# Fitting a nanobody to a Roadblock/LC7 protein

The target, a Roadblock/LC7 domain-containing protein from Aliiruegeria: MSIVEQLNRLYREIPGCLAVVFGDMQTKTVFRSFAKDNLCQEDHDRLLEMAALWLTPPAENSSDHPAGLNLPMQVSLQGRRSIRVFARLLPEASDVLCILAVAEAPLADLHRSIRAMVMADD

The starting nanobody: EVQLVESGGGLVQAGGSLRLSCAASGRRLIVLQMGWFRQAPGKERTFVARIFMSNGSTYYADSVKGRFTISRDNAKNTVYLQMNSLKPEDTAIYYCAALILITRLIASLYWGQGTQVTVSS

Structure prediction before any mutation:
Amino acid sequence: MSIVEQLNRLYREIPGCLAVVFGDMQTKTVFRSFAKDNLCQEDHDRLLEMAALWLTPPAENSSDHPAGLNLPMQVSLQGRRSIRVFARLLPEASDVLCILAVAEAPLADLHRSIRAMVMADD
Amino acid sequence: EVQLVESGGGLVQAGGSLRLSCAASGRRLIVLQMGWFRQAPGKERTFVARIFMSNGSTYYADSVKGRFTISRDNAKNTVYLQMNSLKPEDTAIYYCAALILITRLIASLYWGQGTQVTVSS
């Protein structure tokens, strides 16, 4: 199953999903997106900027690199209007999956759906 | 239950200094990063600074580099923002944010209620 087909499945199957965006955190490039309303470029850029802010590791020159406490694979932001979830598909990749859902969406269901997609690539 | 409590805001004249603090409290917290955002009246919340709790690595918005310093106290899950050479454009509600580990691979971002900083000319 192609990545595009997997992203579309994720968009359709998450209850309350408003958008799925797949892109590169380092270059801020969108590879693919699915949304109920078309997202403008500023919306895409904002999602990738937030992902980069919270998922990017510390500078490589840090002597205190956390050997036992690794960067998370998923980060969630609970807002008044929406939930945003950012996830790596691979531990060291700059590629990121961004999900925007209604504020009422169950966070556990979001995490489960993302995990199922990652496990399906195995 | 996670709570973030900010303090240290107030009124200060341009060129002055303030020190903000934010403590994260809750049962068995593993706090990965803490930081500060600000929201001026009628504007969106914007990034100010963040720090990795494990190694102290910092990152600053360009508008505050050289004037603001973020630091941490890991024993208290507390972050500080030393704000020097304050300008009227620094006037905003300052929000603490903490990225807290939920499971081995999943973290969530929590927000404080905000503290007002007002810089008069």

The site combines a target helix carrying Leu53 and Trp54, a strand from Gln74 to Leu77, and neighbouring loops. The binder's third variable loop, CDR3, pairs with that strand through backbone hydrogen bonds, while CDR1, CDR2 and the framework meet the helix and loops.

All structures and binding changes here are computational predictions, not measurements. Residues are numbered sequentially along each chain, with no antibody scheme, and every substitution is in the binder.

## The surface around target Trp54

What would you expect from changing leucine 32 to arginine and leucine 99 to glycine? Binder Leu32 rests on target Pro72, and Leu99 on target Trp54 and Val75.

Expect much weaker predicted binding than the starting design, with no reliable placement of the binder. Adding charge to one nonpolar contact and stripping another of its side chain could each be costly.

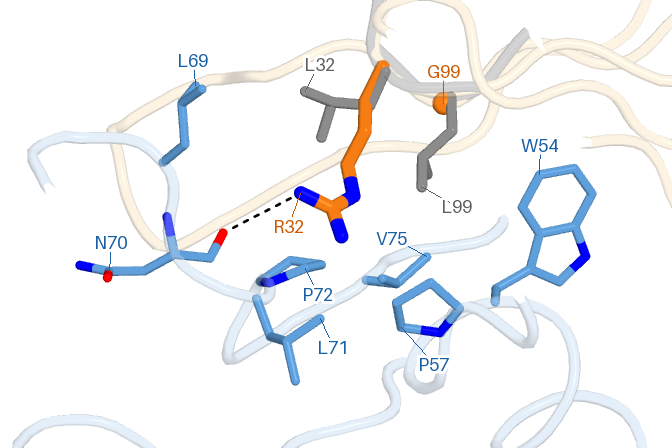
Leucine 32 to arginine and leucine 99 to glycine, with old side chains gray, new ones orange, and target residues, including Trp54, Pro72 and Val75, blue. Throughout, dashed lines are the polar contacts of just the one model drawn; only those that persist from model to model count as bonds in the text.

Is predicted binding enhanced by leucine 101 to phenylalanine with leucine 109 to phenylalanine? Binder Leu101 has no consistent partner, while Leu109 lies against target Trp54 and Leu77 and pairs with the Ser76 backbone.

No, it is diminished, and the starting design stays. The binder's position is uncertain, but a rigid ring may fit poorly at 109.

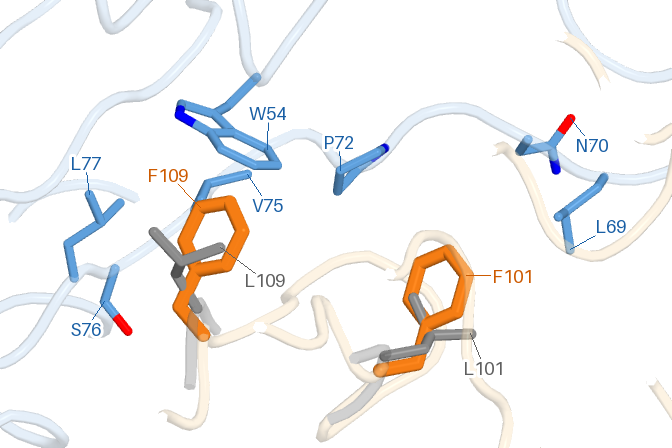
Leucines 101 and 109 to phenylalanine, with target Trp54, Leu69 and Leu77.

## The target's Pro58 loop and the wider site

Would one anticipate weaker predicted binding from phenylalanine 52 to histidine with asparagine 55 to aspartate? In CDR2, Phe52 contacts target Pro57, Pro58 and Leu71, and Asn55 grazes target Pro58 and Ser62.

No, better binding is predicted, and both substitutions enter the running best. His52 keeps the proline contacts and hydrogen bonds to the target's Thr56 backbone. Asp55 meets target Pro58 and bonds to the Ala59 backbone. These polar partners for the loop may outweigh binder Phe37 losing target Leu53.

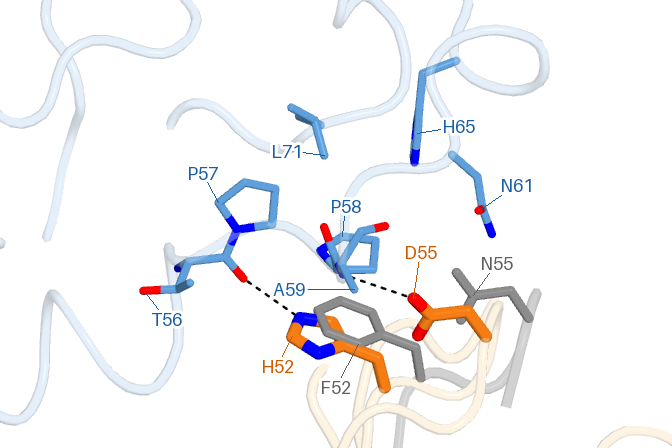
Phenylalanine 52 to histidine and asparagine 55 to aspartate, with target Thr56 through Ala59.

What would you expect from serine 57 to tyrosine with isoleucine 106 to leucine? Binder Ser57 skims target Pro58 and Ala59, and Ile106 in CDR3 sits against target Gln74 and His111.

Expect far weaker modelled binding, with no dependable complex to inspect. Tyrosine may crowd the loop, or leucine's different branching may spoil the fit at 106.

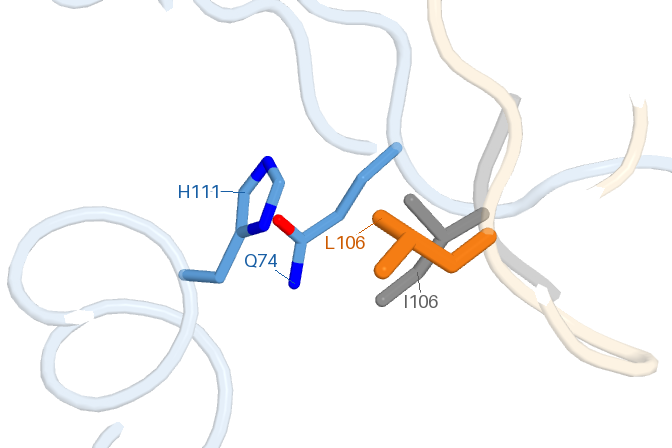
Isoleucine 106 to leucine, with target Gln74 and His111.

Is predicted binding enhanced by histidine 52 to alanine? This histidine bonds to the target's Thr56 backbone and leans on Pro57 and Pro58.

No, it is greatly diminished, and the binder finds no convincing position. This lone substitution suggests that the side chain matters, since a methyl group offers neither a ring surface nor a hydrogen bond.

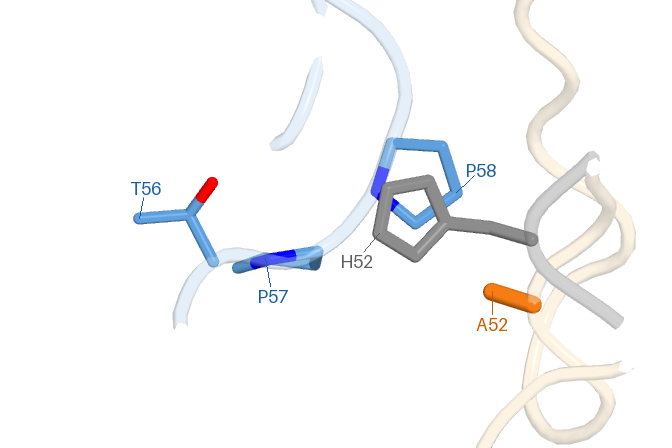
Histidine 52 to alanine, with target Thr56, Pro57 and Pro58.

Would one anticipate weaker computed binding from leucine 32 to isoleucine, serine 54 to glutamine and leucine 109 to methionine? Binder Leu32 touches target Pro72, Ser54 in CDR2 just reaches target Pro58, and Leu109 engages target Trp54, Ser76 and Leu77.

Yes, binding is predicted to be much weaker, with no clear arrangement. Both leucine replacements remain hydrophobic, so shape may matter there, unless the longer side chain at 54 is responsible.

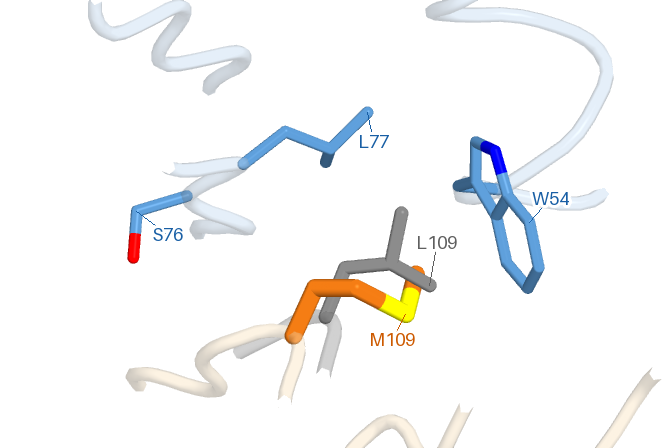
Leucine 109 to methionine, with target Trp54, Ser76 and Leu77.

What would you expect from serine 54 to leucine with arginine 104 to isoleucine? Binder Ser54 only brushes target Pro58, as Arg104 in CDR3 does target Leu69 and Leu71.

Expect much weaker predicted binding. No trustworthy complex emerges, and such faint original contacts do not explain the loss.

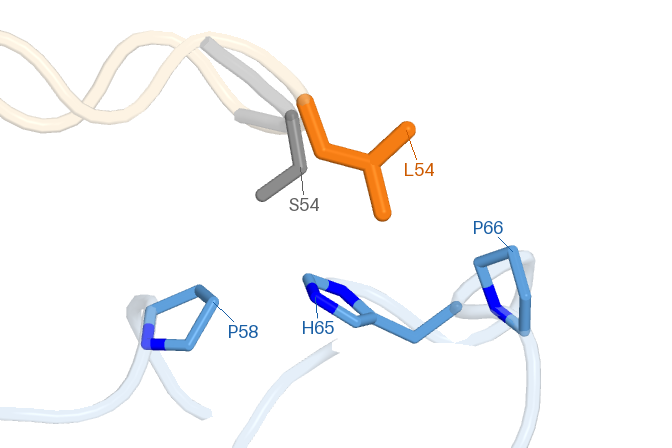
Serine 54 to leucine, with target Pro58, His65 and Pro66.

## Target Leu53, Trp54 and their neighbours

Is predicted binding enhanced by tyrosine 59 to tryptophan? This CDR2 tyrosine lies against target Leu53.

No, it is sharply diminished. The binder cannot be placed reliably, but the larger indole plausibly needs more room than the helix leaves.

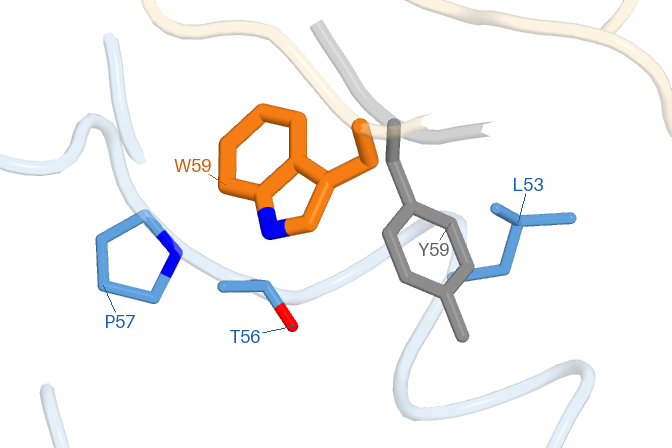
Tyrosine 59 to tryptophan, with target Leu53, Thr56 and Pro57.

Would one anticipate weaker modelled binding from leucine 32 to phenylalanine, glutamine 33 to valine and leucine 99 to phenylalanine? The leucines cover target Pro72, Trp54 and Val75, while Gln33 in CDR1 rests on target Trp54 and bonds to its backbone.

Yes, binding is expected to be far weaker, and the geometry is unresolved. The added rings may overfill this patch, and valine may lack glutamine's reach.

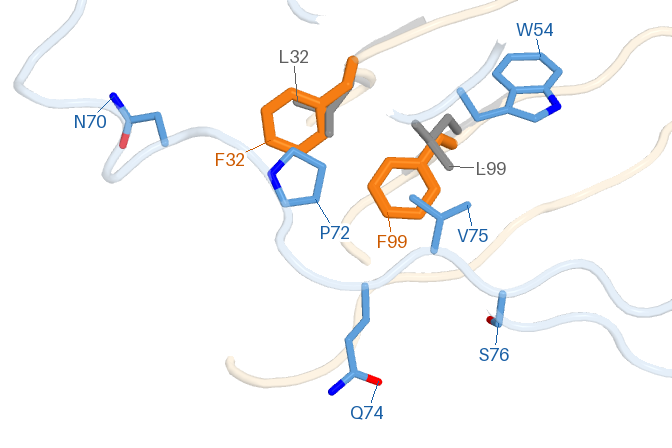
Leucines 32 and 99 to phenylalanine, overlaid on the earlier design's pose, with target Trp54, Pro72 and Val75.

What would you expect from glutamine 33 to leucine with serine 57 to arginine? Binder Gln33 contacts target Trp54 and its backbone, while Ser57 lightly touches target Pro58 and Ala59.

Expect a large loss of predicted binding, with no settled placement. A branched side chain may suit 33 poorly, or arginine may be too bulky at 57.

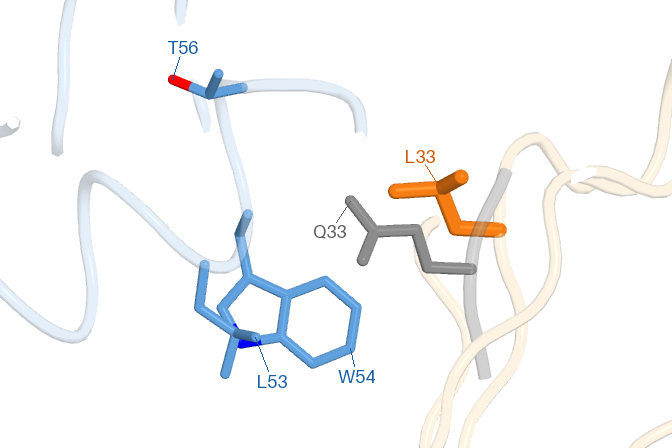
Glutamine 33 to leucine, with target Leu53, Trp54 and Thr56.

## The target's loops and the start of its strand

Is predicted binding enhanced by aspartate 55 to tyrosine? The aspartate touches target Pro58 and bonds to the Ala59 backbone.

No, it is diminished. Tyrosine reaches target Pro58, Pro66 and Leu69, but the Ala59 bond goes, and binder His52 loses target Thr56 and Pro57. The large ring seems to gain its contacts at a neighbour's expense.

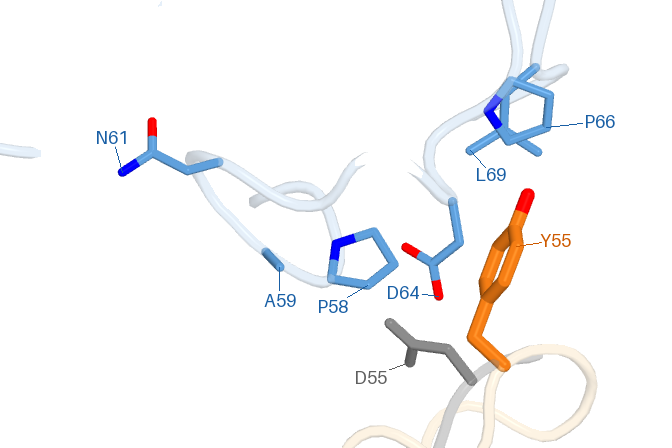
Aspartate 55 to tyrosine, with target Pro58, Ala59, Pro66 and Leu69.

Would one anticipate weaker computed binding from leucine 105 to glycine? This CDR3 leucine lies on target Met73 and forms backbone hydrogen bonds with Met73 and Gln74.

No, one would anticipate better predicted binding, and Gly105 joins the running best. The side-chain contact disappears, but the backbone bonds remain. Glycine's flexibility or small size may let the strands pair with less strain.

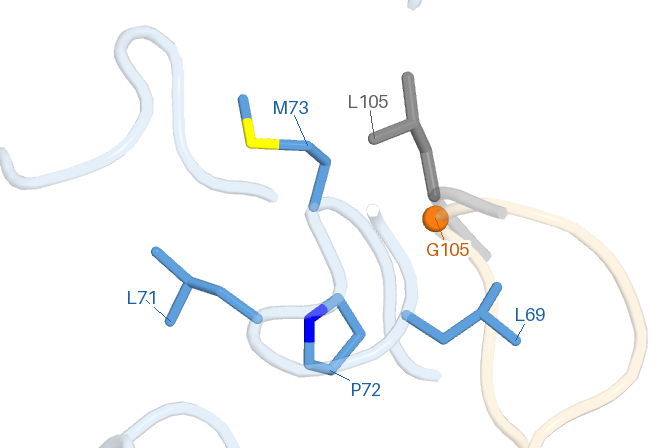
Leucine 105 to glycine, with target Leu71, Pro72 and Met73.

What would you expect from arginine 50 to lysine, serine 57 to alanine and leucine 101 to phenylalanine? Arg50 in CDR2 contacts target Leu53, Ser57 grazes target Pro58 and Ala59, and Leu101 now touches target Leu69.

Expect much weaker modelled binding. Lys50 keeps target Leu53 and bonds to its backbone, Phe101 and binder Leu32 both touch target Leu69, and Ala57 has no stable partner. Binder His52 loses its bond to target Thr56, but these modest shifts hardly explain so large a decline.

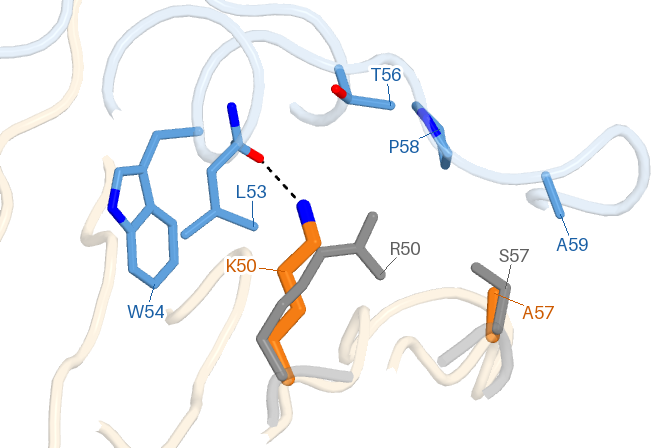
Arginine 50 to lysine and serine 57 to alanine, with target Leu53, Thr56 and Pro58.

Is predicted binding enhanced by glutamine 33 to methionine, aspartate 55 to valine and leucine 101 to arginine? Binder Gln33 engages target Trp54 and its backbone, and Leu101 touches target Leu69. Asp55 meets target Pro58 and now bonds to the backbones of Ala59 and Glu60.

Yes, it is enhanced, and this candidate becomes the running best. Met33 rests on target Trp54 without the hydrogen bond, Val55 meets target His65, and Arg101 has no lasting contact. Binder Ser57 settles onto target Pro58, while Arg50 and His52 lose their packing against target Leu53 and Pro57, respectively. Flexible methionine may mould well to the indole, though no substitution can be credited alone.

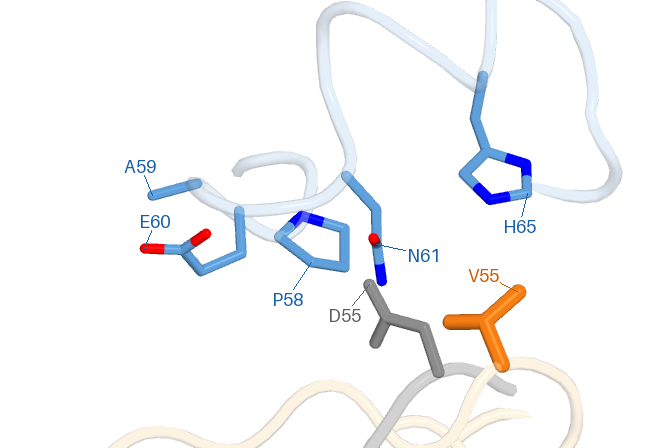
Aspartate 55 to valine, with target Pro58, Ala59, Glu60 and His65.

## The paired strand and its surroundings

Would one anticipate weaker modelled binding from serine 108 to arginine? This CDR3 serine hydrogen bonds to target Ser76.

No, comparable binding is predicted, and the running best keeps serine. Arginine only skims target Ser76 and Leu107, suggesting that the serine's bond is dispensable.

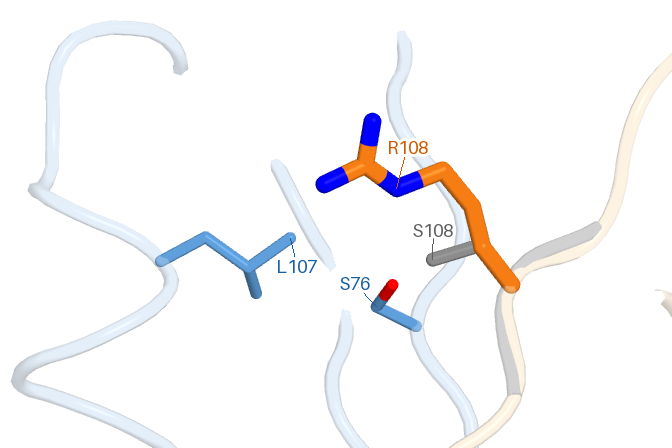
Serine 108 to arginine, with target Ser76 and Leu107.

What would you expect from methionine 33 to leucine, valine 55 to phenylalanine and leucine 99 to phenylalanine? Binder Met33 contacts target Trp54, Val55 meets target His65, and Leu99 spans target Trp54 and Val75.

Expect far weaker predicted binding, with no credible placement. Leucine at 33, a ring at 55 and phenylalanine at 99 all appear in earlier unfavourable candidates, so any could be a poor fit.

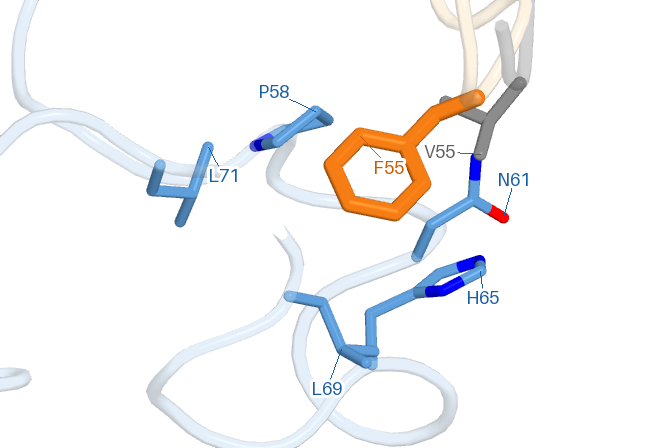
Valine 55 to phenylalanine, overlaid on the earlier design's pose, with target Pro58, His65 and Leu69.

Is predicted binding enhanced by leucine 32 to proline, glycine 105 to leucine and alanine 107 to leucine? Binder Leu32 and Ala107 touch target Pro72, and the Gly105 and Ala107 backbones pair with target Met73, Gln74 and Ser76.

No, it is greatly diminished, leaving the arrangement uncertain. Restoring Leu105 reverses an earlier gain, while proline may distort CDR1 and leucine at 107 may crowd the strand.

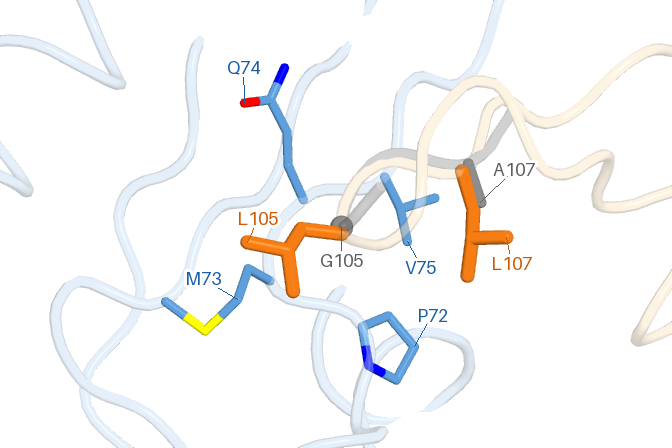
Glycine 105 and alanine 107 to leucine, with target Pro72 through Val75.

## The whole interface

The best design overall carries Met33, His52, Val55, Arg101 and Gly105, and is predicted to bind far better than the start, with moderate confidence in its modelled interface.

Its sequence: EVQLVESGGGLVQAGGSLRLSCAASGRRLIVLMMGWFRQAPGKERTFVARIHMSVGSTYYADSVKGRFTISRDNAKNTVYLQMNSLKPEDTAIYYCAALIRITRGIASLYWGQGTQVTVSS

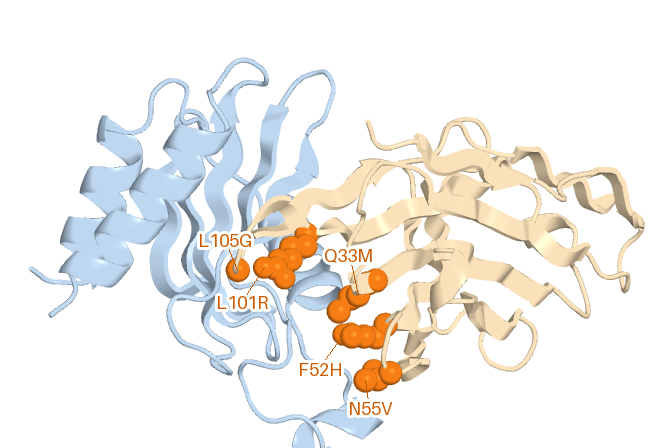
The final complex, with the target pale blue, the binder pale orange and the substituted side chains as orange spheres.

The predictions favor a binder whose backbone at 105, 107 and 109 pairs with target Met73, Gln74 and Ser76. Glycine is preferred to leucine at 105, and 108 accepts serine or arginine. Binder Leu32 and Ala107 remain against target Pro72, and Ile106 against target His111.

Around target Trp54, they favor nonpolar side chains: binder Met33, Phe37, Ala97, Leu99 and Leu109. Binder Phe47 and Tyr59 cover target Leu53, whose backbone bonds to binder Arg50. Binder Glu44 keeps an untested salt bridge with target Arg46. Along the target's Pro58 loop, they favor a ring at 52 and compact residues at 55 and 57.

The clearest things to avoid are alanine at 52, tyrosine at 55 and tryptophan at 59, each tried alone. Replacing the binder's leucines at 32, 99 or 109, or its serines at 54 or 57, also looks unfavourable, though that evidence comes only from combined substitutions.